An arginine surrounded by acidic and amide side chains marks this mostly helical site on the exodeoxyribonuclease 7 small subunit from Thermodesulfobacteriota. The binder is a nanobody. All structures and outcomes here come from computation, not from measured affinities.

Target sequence: MAKSISFEEALNNLEDCVQRLEQDNLPIDEAFQLYEAGIKNAQRCQKSLQNIETKVERLSRTSDGKLKTSELDLIN

Starting nanobody: QLQLVESGGGLVQAGGSMRLSCAASGTISHLYVGWHRQAPGKQRELVAKIFIEAAYYDDSVKGRFTISRDNTKNTVYLQMNSLKVEDTAVYYCAAWNYPNPDLVYWGQGTQVTVSS

Modelled complex:
Amino acid sequence: MAKSISFEEALNNLEDCVQRLEQDNLPIDEAFQLYEAGIKNAQRCQKSLQNIETKVERLSRTSDGKLKTSELDLIN
Amino acid sequence: QLQLVESGGGLVQAGGSMRLSCAASGTISHLYVGWHRQAPGKQRELVAKIFIEAAYYDDSVKGRFTISRDNTKNTVYLQMNSLKVEDTAVYYCAAWNYPNPDLVYWGQGTQVTVSS
Repeated sequence: MAKSISFEEALNNLEDCVQRLEQDNLPIDEAFQLYEAGIKNAQRCQKSLQNIETKVERLSRTSDGKLKTSELDLIN
Repeated sequence: QLQLVESGGGLVQAGGSMRLSCAASGTISHLYVGWHRQAPGKQRELVAKIFIEAAYYDDSVKGRFTISRDNTKNTVYLQMNSLKVEDTAVYYCAAWNYPNPDLVYWGQGTQVTVSS
């Protein structure tokens, strides 16, 4: 099965989609497909940032106090 | 210099299926990649193109053909289902960067023949 792409890869894809959408001579049905691709890659970026935020939150709890297993089920 | 090599063409019965592959010598992840075809006596025409995950199809193949890419293999595919005799043509893979459309890389072509 295909694995999820990296944050950097998704960001580059999003940037390419945005740059193409901002240019002239783009038929409407092609633009729609490109917009969907952009949304998909933006969602991948958001998910990656949420994963980083969770890891930072877990590390902060470890440095300041006890680790709570119910909030830190994820494996590094 | 980017090189494109098509494969998977041949003879197939009408109603059948065939998958074409376009293998690139370098990264194509941020290029447009498309399949064009040229039937005898006709001009070369765009069949399908893909950019990132956005795919576009000519009306004559919509619902029958699917373009896809595998960036880890630098390869683009054209899955052709419900083939018709009028799909008979030489199929060419092409890659280009939108801001510089004069820089188009072409493959050598692969023959697809659909018999009734």

Numbering runs sequentially along each chain, not by an antibody scheme. Each mutant is made from and compared with the baseline, the best design so far.

### Mutant 1: H30R, Y98F

H30R with Y98F appears to leave predicted binding unchanged. In CDR1, arginine replaces a hydrogen bond to target D16 with a salt bridge and reaches N12. In CDR3, phenylalanine loses tyrosine's hydrogen bond to the target's D24 backbone but adds packing against Q19. Gain and loss may cancel, and the baseline stays.

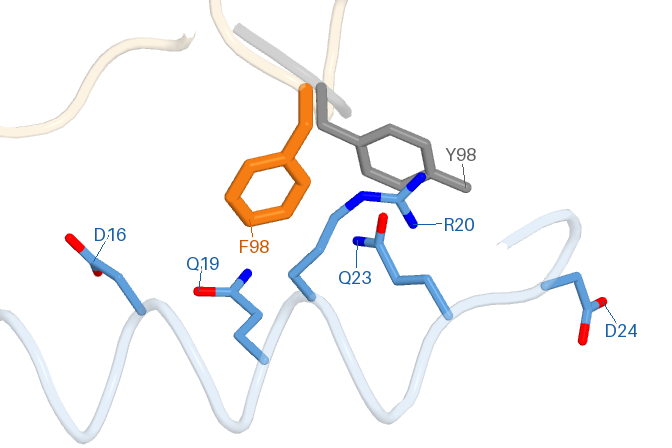
Y98F near target D16, Q19, R20, Q23 and D24, with the old side chain gray, the new one orange and target residues blue. In every panel, a dashed line is a polar contact in that particular model; the text counts only contacts that most of the models share.

### Mutant 2: Y32D, K49Y

The Y32D/K49Y mutant's modelled interaction loses strength against the baseline. Binder Y32 hydrogen-bonds to target R20 and E30, and binder K49 pairs with that same glutamate. The mutant cannot be placed reliably, but removing a positive charge and adding a negative one near E30 is plausibly unfavorable.

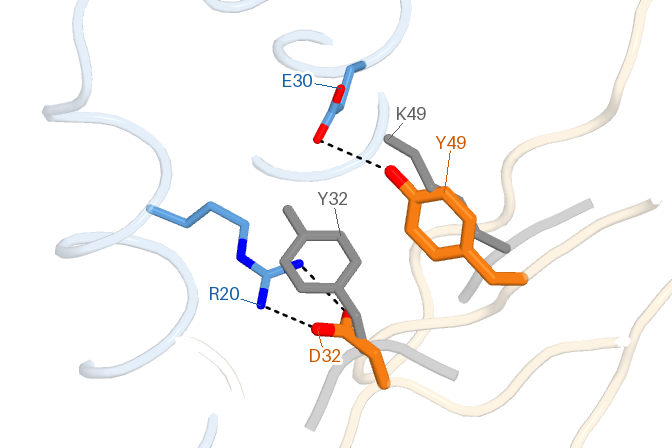
Y32D and K49Y with target R20 and E30.

### Mutant 3: I52S, Y98L

Once I52S and Y98L are made, the binder is expected to grip far more loosely. No dependable pose emerges. Serine probably cannot reproduce I52's packing against target N13, D16 and C17, while leucine lacks the ring that lies against target R20 and Q23.

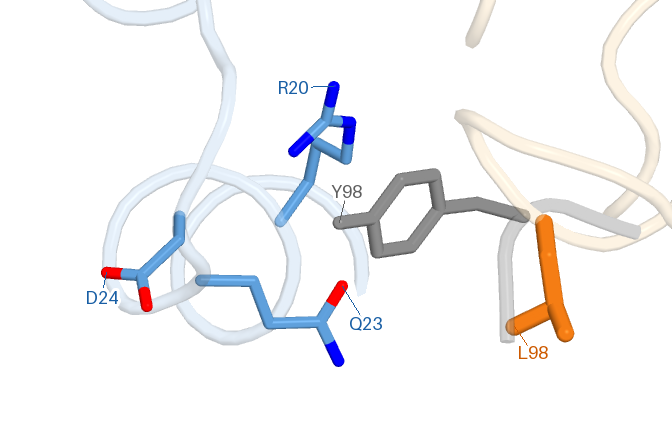
Y98L overlaid on the baseline pose, with target R20, Q23 and D24.

### Mutant 4: H30R, A55I

H30R with A55I appears to improve predicted binding greatly. R30 again bridges to target D16 and touches N12. In CDR2, position 55 goes from grazing target Q33 to making a backbone hydrogen bond with it, although binder F51 loses contact with target D16. Branched isoleucine may steady the backbone, but neither substitution is tested alone. Both carry forward.

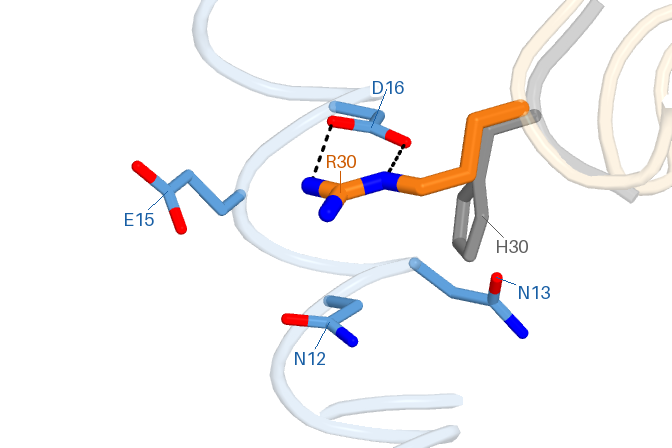
H30R with target N12, N13, E15 and D16.

### Mutant 5: P99T

The P99T mutant's computed interaction gains strength over the baseline. Either side chain only brushes target Q23, but neighboring binder Y98 gains hydrogen bonds to target D16 and Q19, plus packing against D16. Removing proline's constraint probably lets CDR3 settle better. T99 joins the baseline.

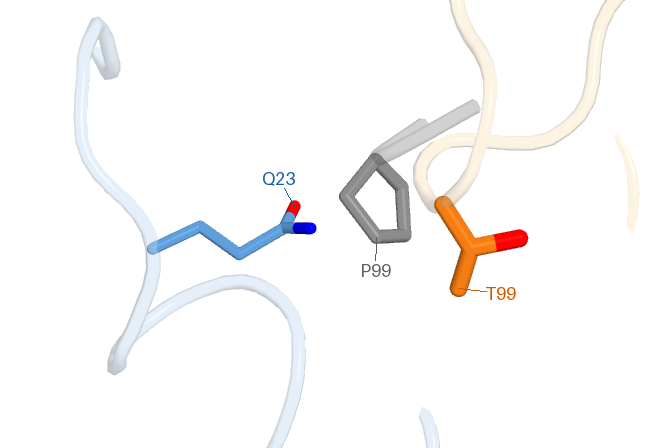
P99T beside target Q23.

### Mutant 6: I52F

With I52F, the predicted grip becomes much looser. Isoleucine rests against target N13 and D16, whereas the mutant has no trustworthy pose. A rigid aromatic ring may be too bulky against this helix.

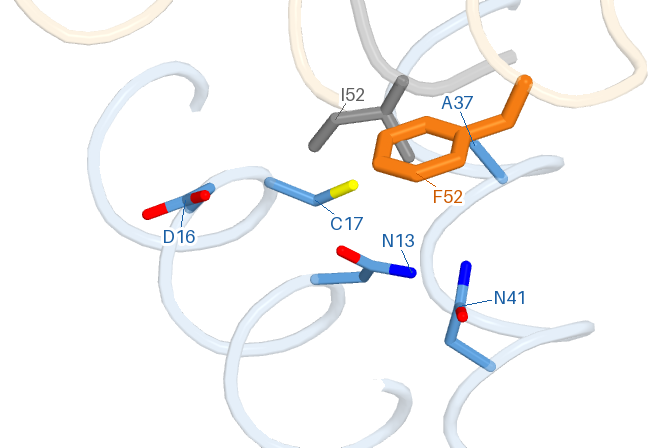
I52F with target N13, D16, C17, A37 and N41.

### Mutant 7: F51I, I52M

F51I with I52M appears to impair modelled binding severely. Binder F51 normally covers target R20 and L34, while I52 meets target N13 and D16. The new contacts are uncertain, but both replacements are hydrophobic, which suggests that shape matters too.

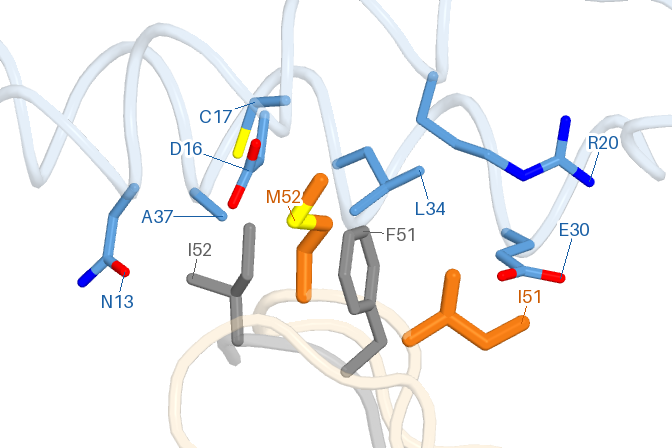
F51I and I52M overlaid on the baseline pose, with target residues including N13, D16, R20 and L34.

### Mutant 8: F51W, I55Q

The F51W/I55Q interaction loses much of its predicted strength. Tryptophan keeps target R20 and L34 and adds D16, but glutamine loses the backbone bond to target Q33. Binder I52 also leaves target D16, and Y98 loses its backbone bond to target Q23. The larger ring may displace its neighbors, though either substitution could be responsible.

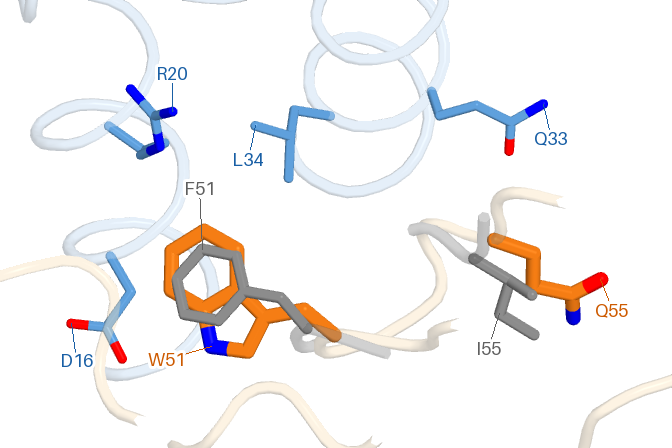
F51W and I55Q with target D16, R20, Q33 and L34.

### Mutant 9: E53I, Y98F

After E53I and Y98F, the binder is expected to hold far less tightly. Its placement is unresolved. Isoleucine cannot make E53's salt bridge to target R44 or hydrogen bond to N41, and phenylalanine lacks the hydroxyl available to target D16 and Q19.

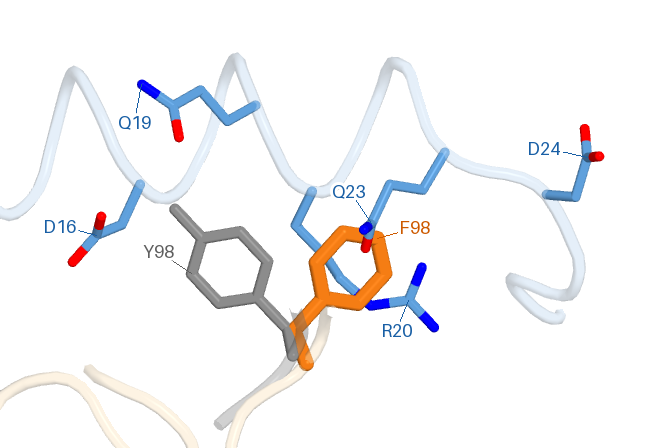
Y98F overlaid on the baseline pose, with target D16, Q19, R20, Q23 and D24.

### Mutant 10: K49N, Y98N

K49N with Y98N appears to weaken computed binding sharply. The salt bridge to target E30 disappears, and N98 offers only a hydrogen bond to the target's D16 backbone where tyrosine covers D16, Q19 and R20. Both asparagines seem too short, despite new packing between binder T99 and target Q19.

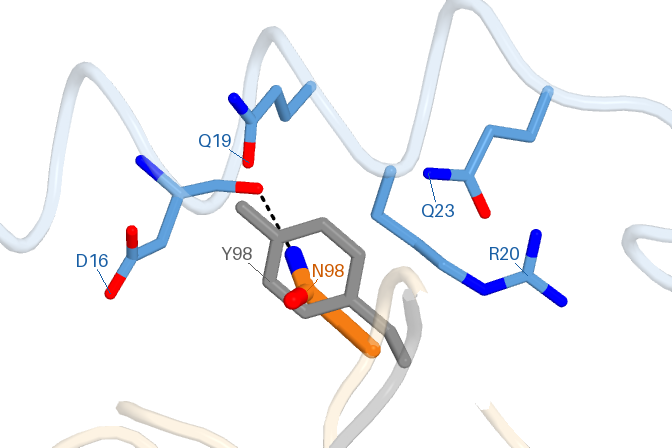
Y98N with target D16, Q19, R20 and Q23.

### Mutant 11: F51A

The F51A mutant's predicted interaction is far weaker than the baseline's, with no reliable pose. Alanine deletes the ring lying against target R20 and L34, so this nonpolar packing probably anchors CDR2.

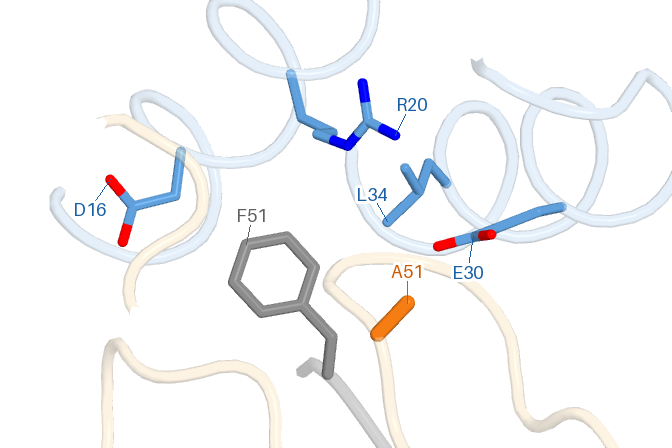
F51A overlaid on the baseline pose, with target D16, R20, E30 and L34.

### Mutant 12: I55K, N97S

Once I55K and N97S are made, the modelled grip stays about as tight. Lysine loses the backbone bond to target Q33, and position 97 makes no steady contact either way. Binder Y32 and I52 also lose packing against target E30 and D16, respectively. The contacts don't explain this tolerance, and neither substitution is kept.

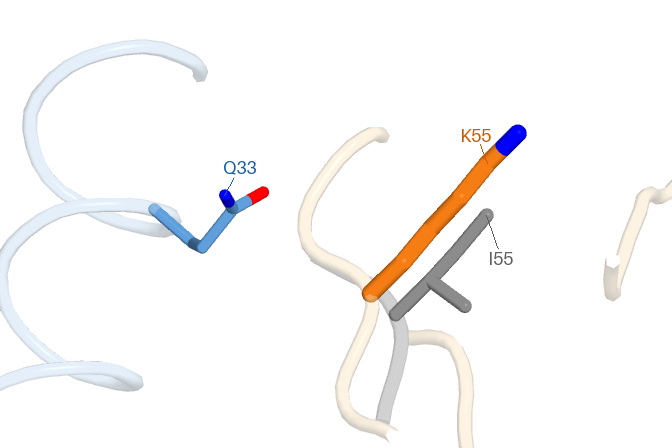
I55K beside target Q33.

### Mutant 13: N97D, L103D

N97D with L103D appears to damage predicted binding badly. Neither original residue consistently touches the target, and the mutant cannot be positioned confidently, so contacts offer no explanation. Two new carboxylates might distort CDR3 or repel this acidic target.

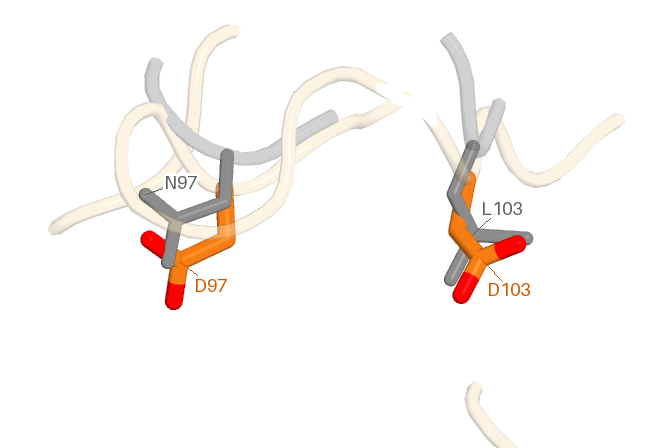
N97D and L103D overlaid on the baseline pose, with no target residue close enough to draw.

### Mutant 14: Y56I, Y98H

The Y56I/Y98H interaction gains predicted strength over the baseline. Y56 has no stable contact at this stage, whereas isoleucine sits against target D29 and E30. Histidine preserves tyrosine's packing and its bonds to target Q19 and Q23, though not the bond to D16. Binder F51 also regains target D16. The benefit may come from better overall packing, and both substitutions carry forward.

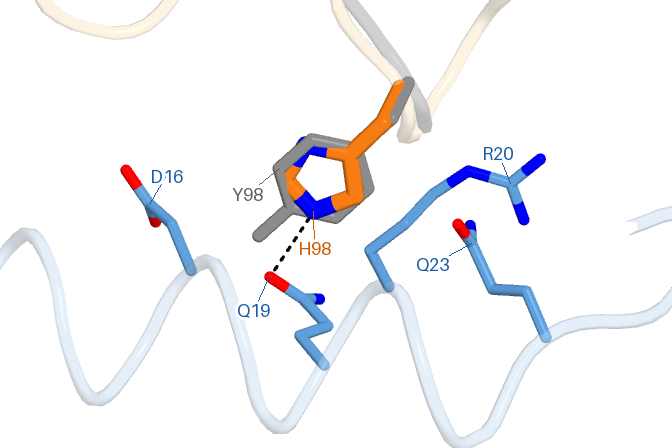
Y98H with target D16, Q19, R20 and Q23.

### Mutant 15: I56T, H98F

With I56T and H98F, the binder is expected to hold about as firmly. Threonine only skims target E30, and binder F51 slips off target D16. Phenylalanine loses histidine's hydrogen bonds but covers target Q19, R20 and Q23, so ring packing may suffice. The baseline stands.

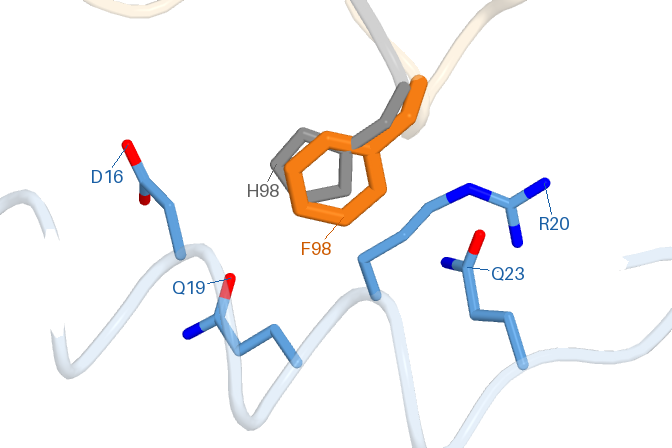
H98F with target D16, Q19, R20 and Q23.

### Mutant 16: E53F, I55T

E53F with I55T appears to impair computed binding greatly. Threonine retains the backbone bond to target Q33, while phenylalanine trades the links to target N41 and R44 for contact with A37. Those lost polar links are the likelier cause.

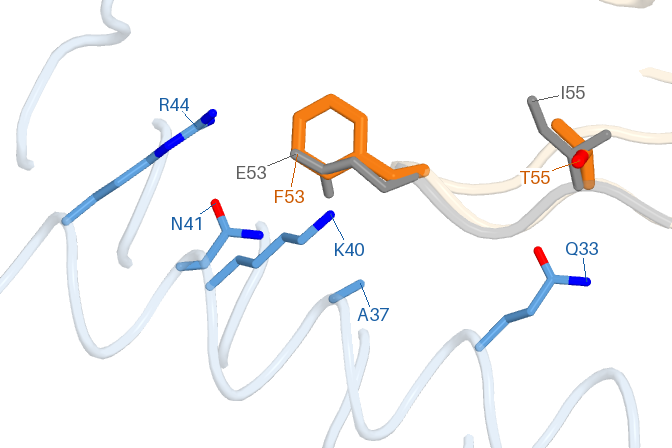
E53F and I55T with target Q33, A37, K40, N41 and R44.

### Mutant 17: I55T, T99K

The I55T/T99K interaction keeps the baseline's predicted strength. T55 again preserves the bond to target Q33. K99 gains a hydrogen bond to target Q19 as binder H98 loses its own, along with its packing against target D16. This looks like an even exchange, and neither substitution is adopted.

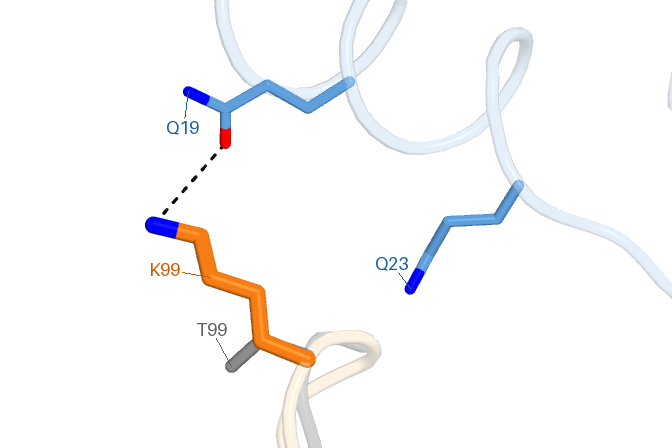
T99K with target Q19 and Q23.

### Mutant 18: R30Y, E53Q

After R30Y and E53Q, the modelled grip is far looser, and no convincing pose remains. Neutral replacements rule out the salt bridges to target D16 and R44. Glutamine nearly matches glutamate's shape, hinting that charge matters, although R30Y could share the blame.

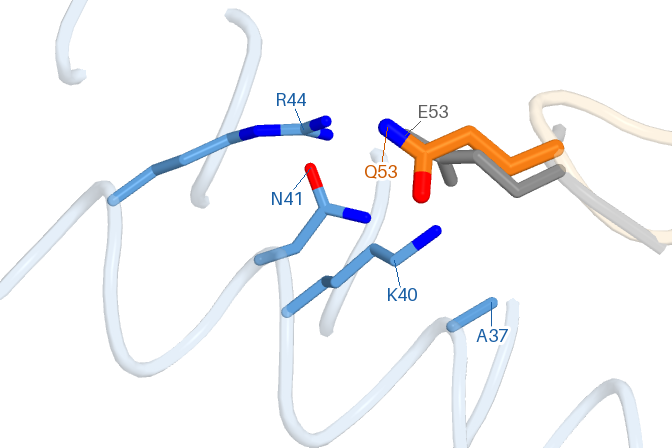
E53Q overlaid on the baseline pose, with target A37, K40, N41 and R44.

### Mutant 19: E53H

E53H appears to reduce predicted binding drastically. Histidine still hydrogen-bonds to target N41 and touches A37, but the R44 salt bridge is gone. The pose shifts, and binder I56 leaves target D29. This single substitution gives the clearest indication that position 53 needs its negative charge.

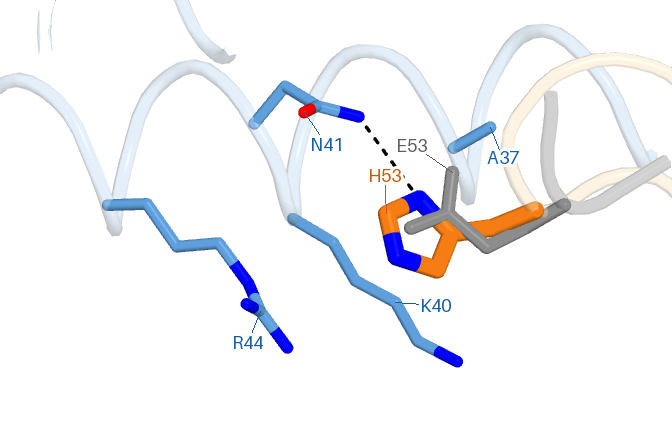
E53H with target A37, K40, N41 and R44.

### What this target wants

The best design is mutant 14, which carries H30R, A55I, Y56I, Y98H and P99T. It is predicted to bind far better than the start, with a confidently modelled interface.

Final sequence: QLQLVESGGGLVQAGGSMRLSCAASGTISRLYVGWHRQAPGKQRELVAKIFIEAIIYDDSVKGRFTISRDNTKNTVYLQMNSLKVEDTAVYYCAAWNHTNPDLVYWGQGTQVTVSS

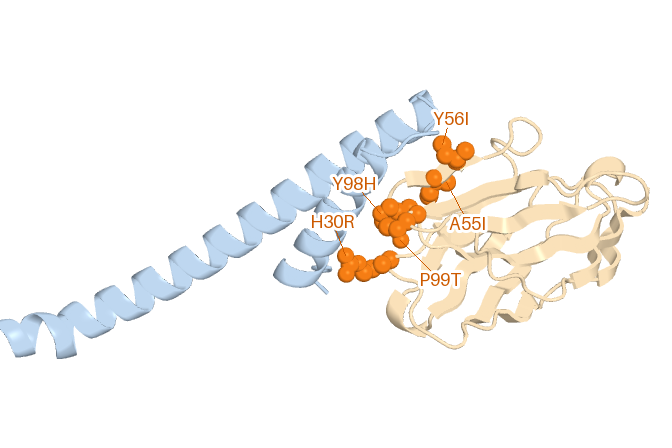
The final complex, with the target pale blue, the binder pale orange and side chains that differ from the start as orange spheres.

The predictions favor a closely fitted CDR2: phenylalanine at 51 against target R20 and L34, isoleucine at 52 against target N13, D16 and C17, and glutamate at 53 facing target N41 and R44. Around it, they favor partners for the target's acids, with binder R30 meeting D16 and binder Y32 and K49 meeting E30.

In CDR3, the models prefer a ring at 98, whether histidine, tyrosine or phenylalanine, and threonine over proline at 99. Positions 55 and 56 carry isoleucine in the best design but are more forgiving.

On this computed evidence, avoid resizing 51 or 52 and removing the charge at 53. Paired substitutions also warn against replacing Y32 and K49, dropping the ring at 98, or putting acids at 97 and 103.